Tuning a minibinder against RsfS

The starting design is a 64-residue helical minibinder, modelled against the ribosomal silencing factor RsfS from Actinomycetota. All structures here are computed, and every change in binding is a prediction rather than a measurement.

Target sequence: MSARLPGYTPEARDERTRRELNPLEQARETAALCQEKLATDVTILDMQGVCDFTDYFVIASGRNTRQTKAVYDEVAQVLKKDHALLPRSTAGVREGDWIVADFLDVVLHLFTPETRSFYRLEELWDDVPSVEVAAV

Starting binder: MKEEEKEKISEAEKFFLRMLIGRLIRQIKKVIKKIEKGENSEEENEAIKRIPKLLKKILKMLQQ

This is the structural model for those sequences.
């Protein structure tokens, strides 16, 4: 229905580009997508006072490597479709025990519970503020 | 921990460390260029203070 060539769809362009996400909005949408795919312990860290290369980390757990991959795929697909946001680079997607996706303004970290407790990124960054994430 | 016993280093860990180190280097270069131009602002002073903070995070990560 809305799949028109040459890809000239006023609504799609208006809605997606009209909603050019600022970094905080990106972080919140990324976190919400993680929660929709049943990731747990979803946390947003505000990195602005510590570094100038990214504004937010989003950290979440999948129950296992299959779920971390599924969460990543959903986040990447939705951000691409809805906002034309692509990661500059990713690592760990094949293994799934720790996936890192660098979206520039936001870095997404997906862990299994075991790797999350092993690497303890939140403890490393315990001096930065967190952003409230809606309870699920 | 011996190197052979640590044969499965996560690709994500290597990537994240490289990203942090690369970004730290760029931040240092940016500060150096501003100092060479004689710029002396509050924003530059805050940027200089962030460098040791990020370096400490990288060092802590490497110690785990």
């Amino acid at each position: 229905m809305s799949a028109r060539l040459p890809g000239y769809t006023p609504e799609a362009r208006d809605e997606r580009t009209r909603r050019e996400l600022n970094p905080l909005e990106q972080a919140r949408e990324t976190a919400a997508l993680c929660q929709e795919k049943l990731a747990t312990d979803v946390t947003i860290l505000d990195m602005q006072g510590v570094c100038d290369f990214t504004d937010y980390f989003v950290i979440a757990s999948g129950r296992n490597t299959r779920q971390t991959k599924a969460v990543y795929d959903e986040v990447a697909q939705v951000l691409k479709k809805d906002h034309a946001l692509l990661p500059r680079s990713t690592a760990g997607v094949r293994e799934g025990d720790w996936i890192v996706a660098d979206f520039l303004d936001v870095v997404l970290h997906l862990f299994t519970p075991e790797t999350r407790s092993f690497y303890r990124l939140e403890e490393l960054w315990d001096d930065v503020p967190s952003v409230e994430v809606a309870a699920v | 921990m011996k190197e052979e016993e640590k044969e499965k280093i996560s690709e994500a860990e290597k990537f994240f460390l490289r990203m942090l180190i690369g970004r730290l280097i760029r931040q240092i270069k940016k500060v150096i260029k501003k100092i060479e131009k004689g710029e002396n602002s509050e924003e530059e002073n805050e940027a200089i203070k962030r460098i040791p903070k990020l370096l400490k995070k990288i060092l802590k990560m490497l110690q785990q």

The binder's second helix lays A12, F15, F16 and M19 across the target's strands, while L20 meets target F53 and W125. Its third helix brings K57, K60 and M61 against target L124.

Each candidate is made from the template, the best design so far, and compared with it. Residues belong to the binder unless marked as the target's. Because mutations come in pairs, explanations are inferences, and neither partner can take sole credit or blame.

The Q27->D + K57->M variant's predicted affinity falls sharply. No reliable bound structure emerges, so only the old contacts offer clues. Q27 lies against target D52, where aspartate would bring like charges together. K57 hydrogen-bonds to the backbone of target L124 and forms a salt bridge with target D127, and methionine's side chain can do neither.

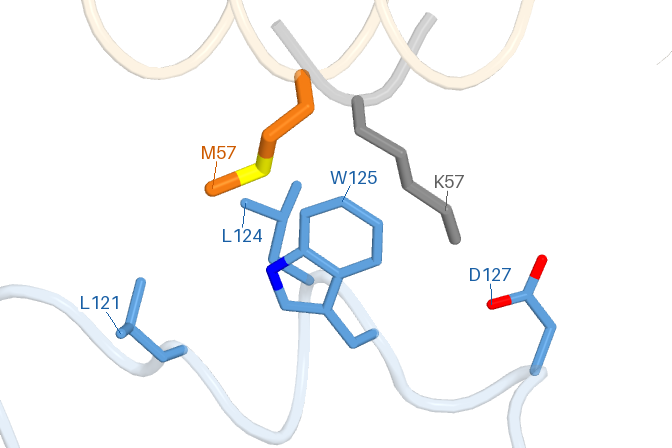
K57->M, overlaid on the template's pose, near target L124, W125 and D127, with the old side chain gray, the new one orange and target residues blue. The close-ups each come from a single predicted structure, whose polar contacts are dashed; the text goes by what most predictions agree on, which may be fewer bonds.

Against the template, A12->G + M61->L is predicted to make a poorer binder. Its placement is uncertain. Both original residues touch target W98, and M61 also reaches target L124. Glycine removes a methyl group and tends to loosen helices, while branched leucine may not fit where flexible methionine does.

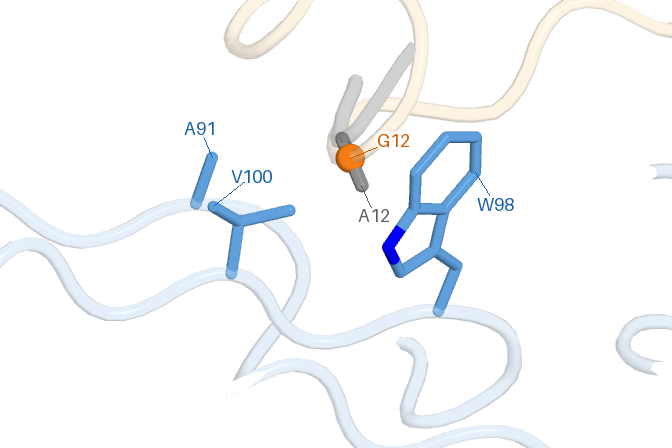
A12->G beside target A91, W98 and V100.

E11->P + L54->I renders the binder less potent in the prediction. The model settles on no clear arrangement. Removing E11 should ease repulsion from target E95, but proline can distort a helix. Isoleucine branches closer to the backbone than leucine, which may disturb the contact L54 makes with target F53 and W125.

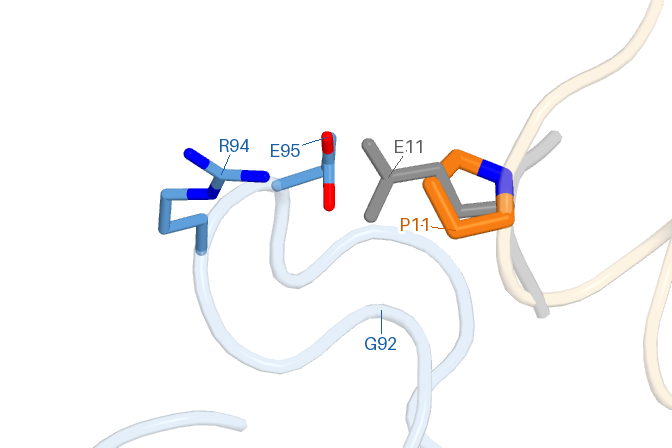
E11->P beside target G92, R94 and E95.

Introduced into the binder, E11->L + F15->Y gives a severely compromised predicted affinity. The complex cannot be modelled with confidence. F15 rests on target S89, A91 and V100, where tyrosine's hydroxyl might be crowded or lack a partner. Leucine removes the like charge near target E95, but any benefit goes unseen.

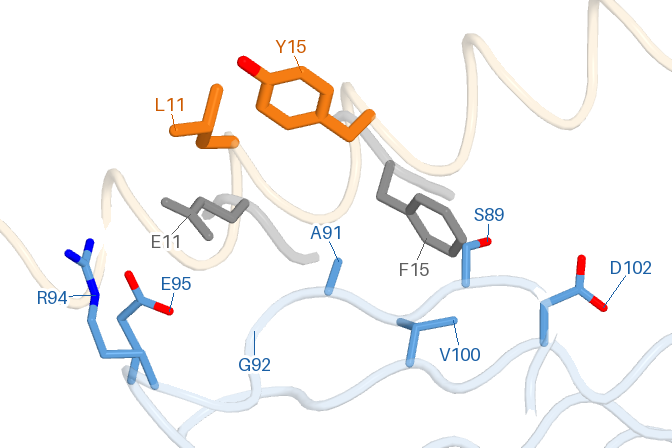
F15->Y and E11->L, overlaid on the template's pose, near target S89, A91, E95 and V100.

As I read the prediction, E11->K + K57->N is a loss for binding. There is no dependable structure to inspect. Lysine could in principle attract target E95, but asparagine is short and neutral, giving up K57's salt bridge to target D127 and probably its reach along target L124 and W125.

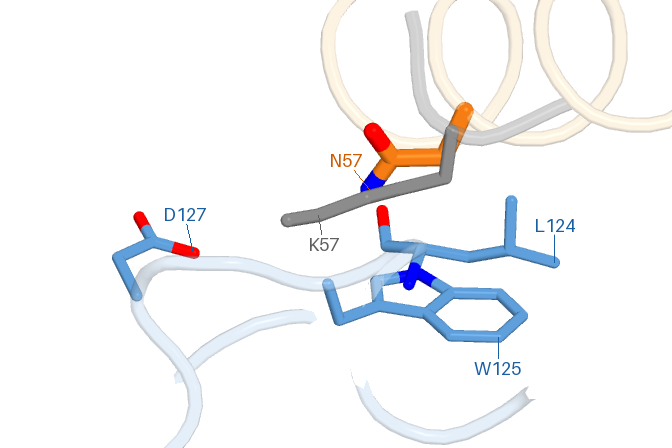
K57->N beside target L124, W125 and D127.

The computed affinity of the E13->D + R50->I variant drops steeply. Its binding mode is unresolved. E13 lies against target W98 and hydrogen-bonds to target Y119, and the shorter aspartate may reach them poorly. Isoleucine replaces a long, flexible arginine with a stubby hydrophobic group beside target G49 and V50.

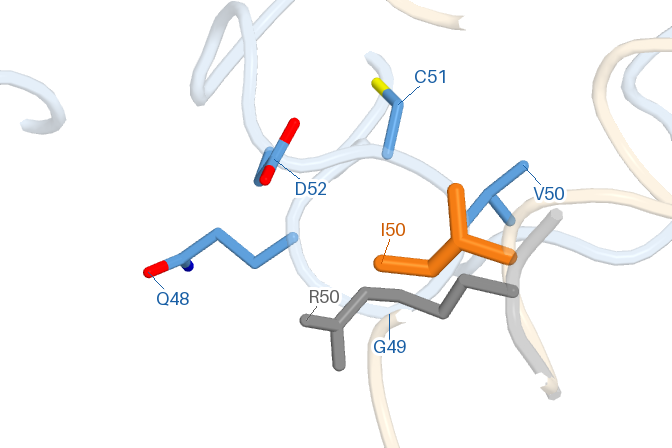
R50->I, overlaid on the template's pose, near target G49, V50 and C51.

F15->M + F16->Y is predicted to leave a much poorer binder than the template. The model cannot place it convincingly. F16 sits among target F57, W98, H109 and L121, a largely hydrophobic pocket where burying a hydroxyl could be costly. Methionine also changes the shape that position 15 presents to the target's strands.

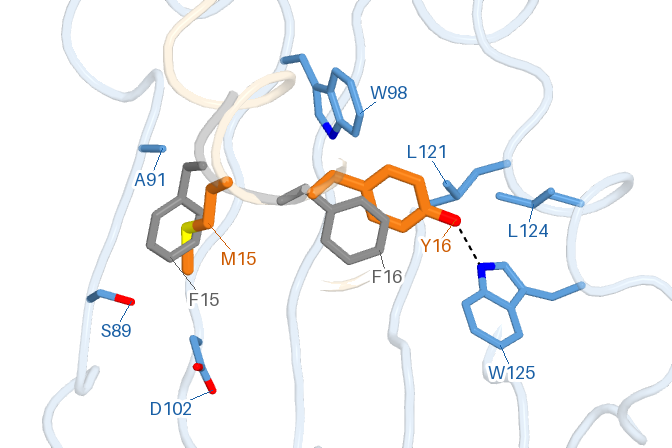
F16->Y and F15->M near target S89, A91, W98 and L121.

F16->I + M19->R lowers the binder's modelled potency. No trustworthy complex results. Isoleucine probably underfills the pocket that holds the F16 ring. Arginine might pair with target D102, but it also brings a charge to where M19 touches the hydrophobic target V107.

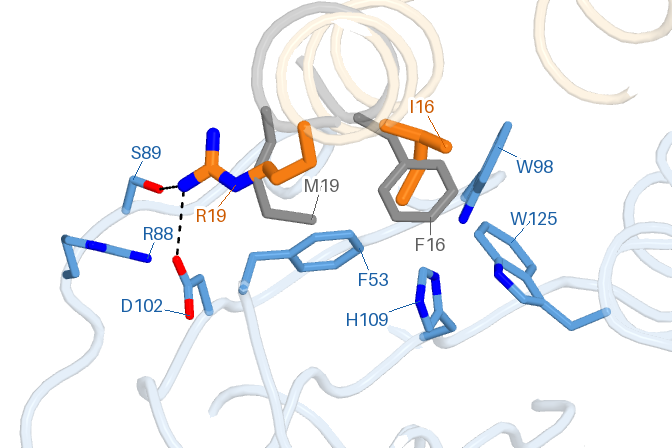
F16->I and M19->R near target F53, R88, W98, D102 and H109.

With A12->G + R50->K, the expected affinity is compromised. Here the contacts can be compared. A12 nestles against target W98, whereas G12 only grazes target G92, W98 and V100. K50 gains a hydrogen bond to the backbone of target Q48 and lies along target V50 and C51, and E11 comes into contact with target E95. Both candidates carrying G12 fall short, suggesting that alanine's methyl group is useful.

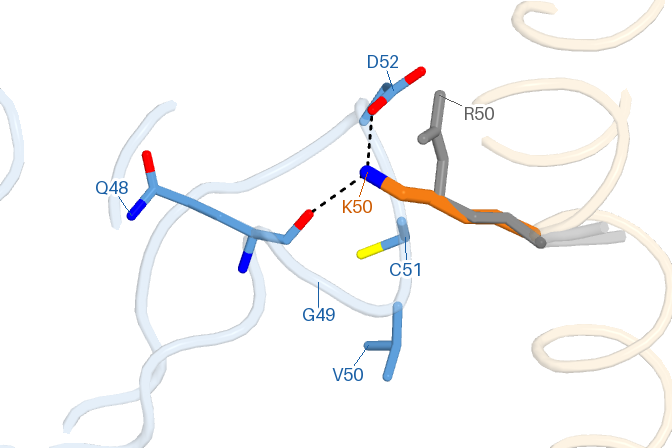
R50->K beside target Q48, G49, V50 and C51.

I read R23->K + R50->E as a large predicted loss for binding. The docking is uncertain. R23 forms a salt bridge with target D102 and a hydrogen bond to the backbone of target F53, and lysine keeps its charge but not its geometry. Glutamate at 50 puts a negative charge near the loop carrying target D52.

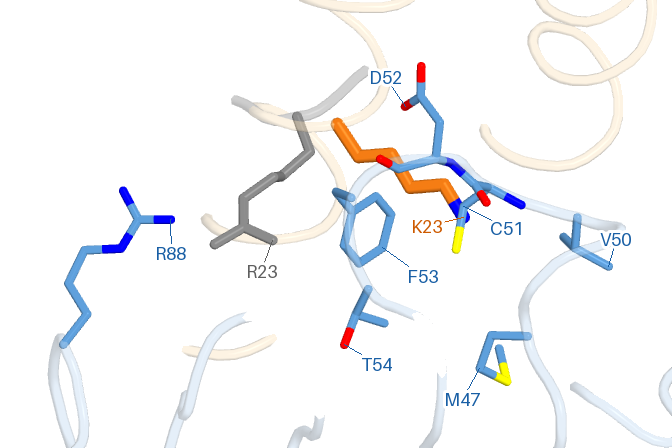
R23->K, overlaid on the template's pose, near target D52, F53 and R88.

The E13->A + R50->A variant's predicted affinity decreases. It yields no convincing bound arrangement. Alanine suits helices, but these truncations probably remove much of the surface that meets target W98 and Y119 at one end of the site and target G49 and V50 at the other.

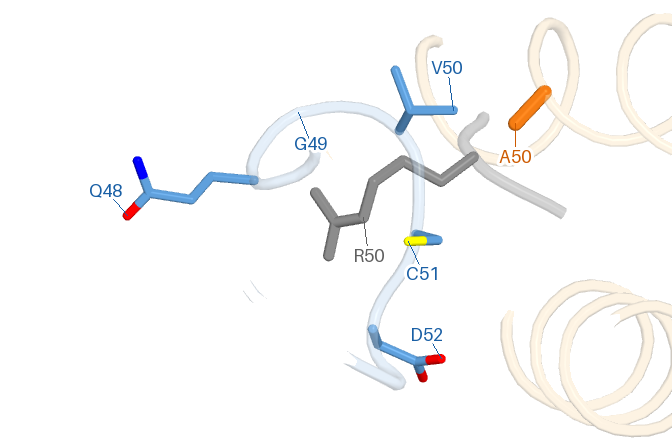
R50->A beside target G49, V50 and D52.

Relative to the template, L54->G + K60->R is predicted to be a far poorer binder. Its position on the target is unclear. Arginine is a mild substitute for the lysine touching target L124. Glycine is the likelier culprit, since it removes the side chain facing target F53 and W125 and may destabilize the third helix.

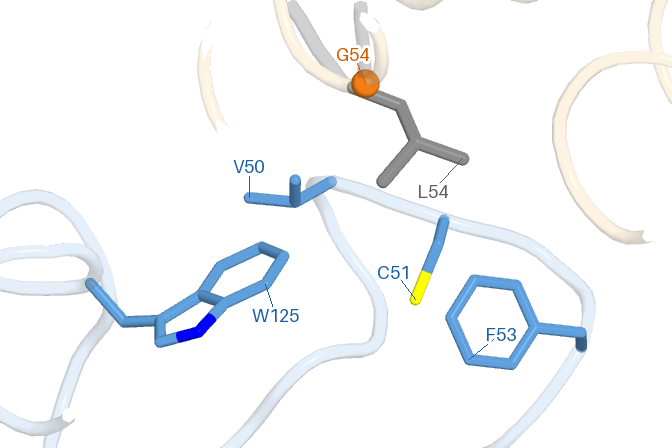
L54->G, overlaid on the template's pose, near target F53 and W125.

R23->L + K57->E makes the binder less potent in the model. No firm structure is available. Leucine cannot replace R23's side-chain hydrogen bonding, and glutamate at 57 would turn attraction to target D127 into repulsion.

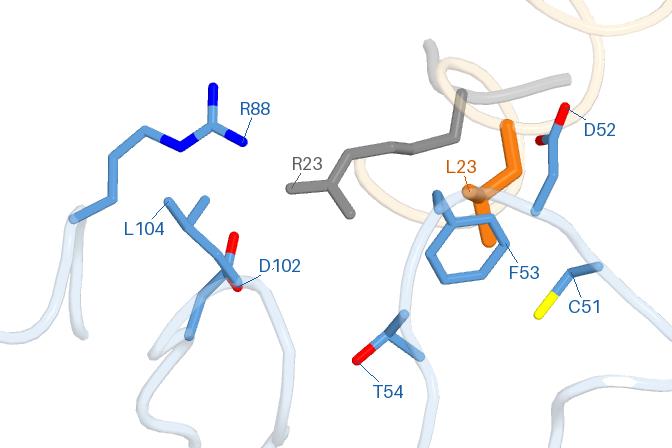
R23->L, overlaid on the template's pose, near target F53, R88 and D102.

Introducing S10->P + R23->Q gives a greatly improved predicted affinity. Q23 gives up the salt bridge to target D102 and the bond to target F53, but hydrogen-bonds to the backbone of target V50 and D52 and lies against target C51 and D52. Being neutral, it also escapes arginine's repulsion from target R88. P10, like serine before it, hardly meets the target, though it may stiffen the loop leading into the second helix.

Elsewhere, E11, F15 and F16 gain contacts with target E95, D102 and F53 respectively, while R50, L54 and K57 lose theirs with target V50, W125 and L124, although K57 keeps its backbone hydrogen bond. This candidate becomes the template.

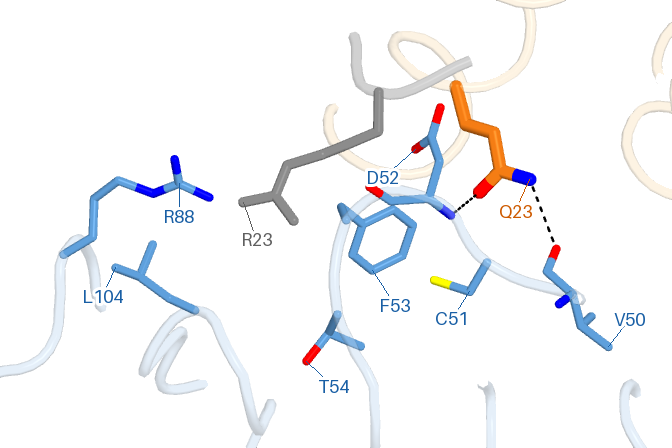
R23->Q beside target V50, C51, D52, F53 and R88.

To my eye, E13->Q + Q64->D is a computed loss for binding. Q13 preserves glutamate's contacts with target W98 and Y119, including the hydrogen bond. D64 still touches target F118 but loses glutamine's hydrogen bond to that residue's backbone. That bond, or the new charge beside an aromatic ring, may explain the decline.

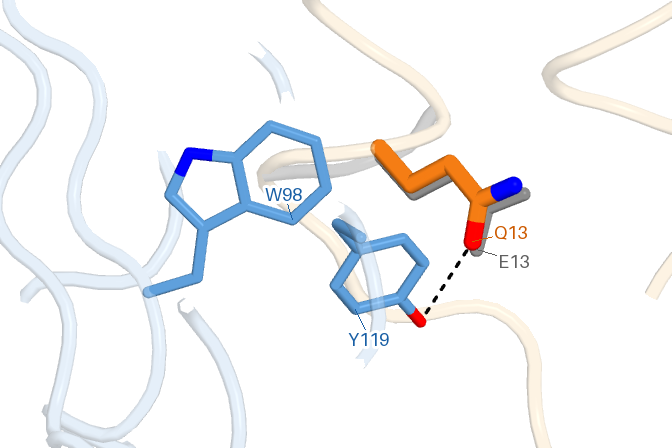
E13->Q beside target W98 and Y119.

The P10->G + Q23->V variant's modelled affinity decreases greatly. The complex is no longer well defined. Glycine frees the loop that proline restrains, and valine cannot make Q23's side-chain hydrogen bonds to the backbone of target V50 and D52. Both recent changes are replaced at once, so their contributions remain entangled.

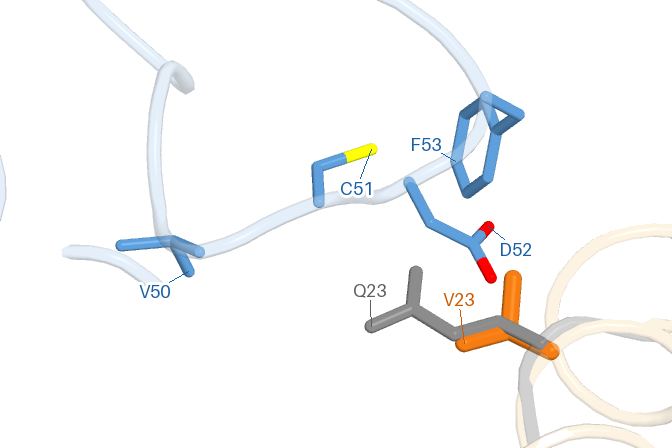
Q23->V, overlaid on the template's pose, near target V50, C51 and D52.

Compared with the template, Q27->K + L55->M is predicted to bind less well. Neither position touches the target consistently in this template or the variant. Q23 loses its hydrogen bond to the backbone of target D52 while gaining contact with target F53, and K53 gains a salt bridge to target D127. Any effect seems indirect, and these mixed changes do not clearly explain it.

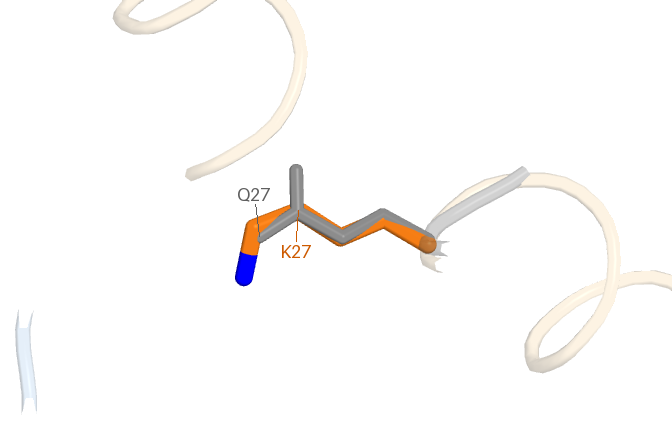
Q27->K, with no target residue near enough to be drawn.

E13->L + Q64->P renders the binder more potent in the prediction. L13 keeps the contacts with target W98 and Y119 but gives up the hydrogen bond. P64 loses the bond to the backbone of target F118, yet now touches both target F118 and Y119. Nonpolar side chains plausibly suit this aromatic patch, and neither hydrogen bond appears essential, so the earlier trouble with D64 may owe more to its charge. This candidate becomes the template.

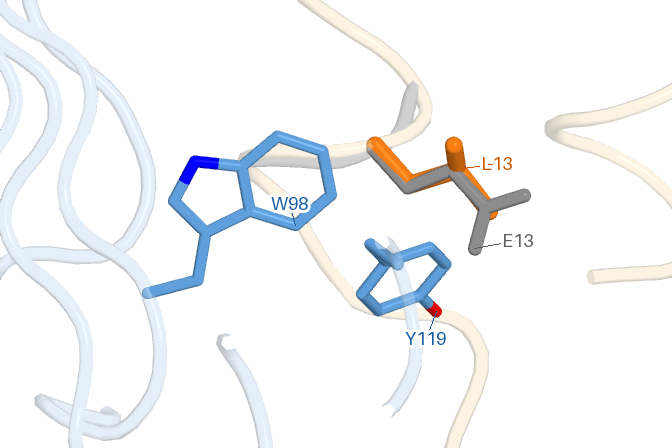
E13->L beside target W98 and Y119.

With F15->L + K57->R introduced, predicted affinity is roughly conserved. L15 still covers target S89, A91 and V100, exchanging contact with target D102 for target T90. R57 keeps the hydrogen bond to the backbone of target L124 and the contact with target W125, and adds contact with target L124 and a salt bridge to target D127. K53 also pairs with target D127, while L13 loses touch with target Y119. Gains and losses may cancel, and the template stays.

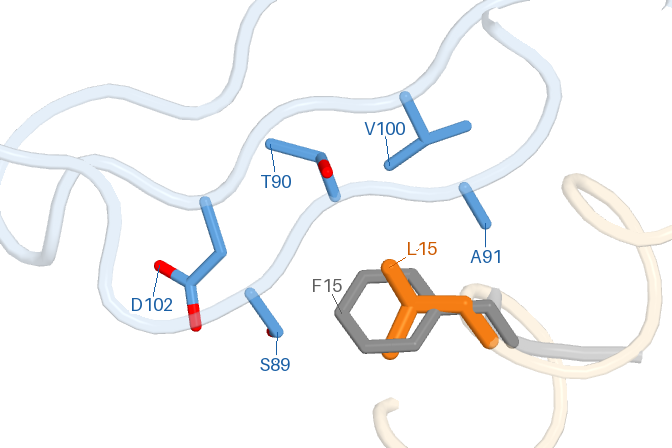
F15->L beside target S89, T90, A91, V100 and D102.

The best design carries S10->P + E13->L + R23->Q + Q64->P. It is predicted to bind far better than the start, with a confidently modelled interface.

Final binder: MKEEEKEKIPEALKFFLRMLIGQLIRQIKKVIKKIEKGENSEEENEAIKRIPKLLKKILKMLQP

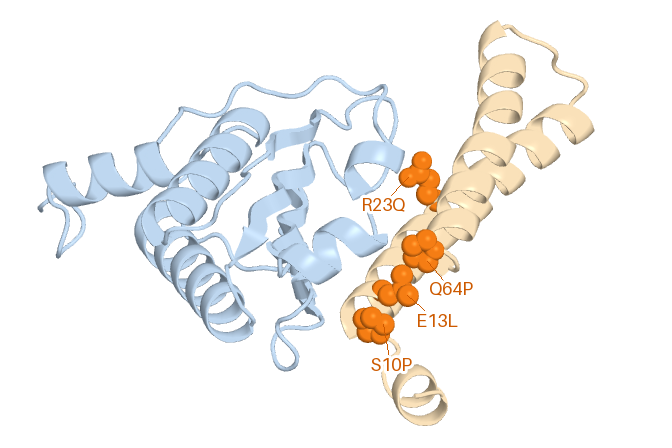
The final complex, with the target pale blue, the binder pale orange and side chains that differ from the start shown as orange spheres.

Against RsfS, the predictions favor a hydrophobic center. F16 sits among target F53, F57, W98, H109, L121 and W125, supported by A12, M19, L20 and M61. Position 15 covers the strands with phenylalanine, or with leucine in the one pairing tried. Leucine at 13 and proline at 64 together suit the aromatic patch of target W98, F118 and Y119.

At the edges, the predictions favor glutamine at 23, accompanied by proline at 10, hydrogen-bonding to the backbone of target V50 and D52, while R26 forms a salt bridge with target D52. Position 57 does best with a long, positive side chain that reaches the backbone of target L124.

The predictions weigh against glycine at 10, 12 or 54, tyrosine at 15 or 16, a smaller side chain at 16, hydrophobic residues at 23, and acidic residues at 27, 50, 57 or 64. Each warning comes from paired mutations, often without a reliable structure, so it is a guide rather than a rule.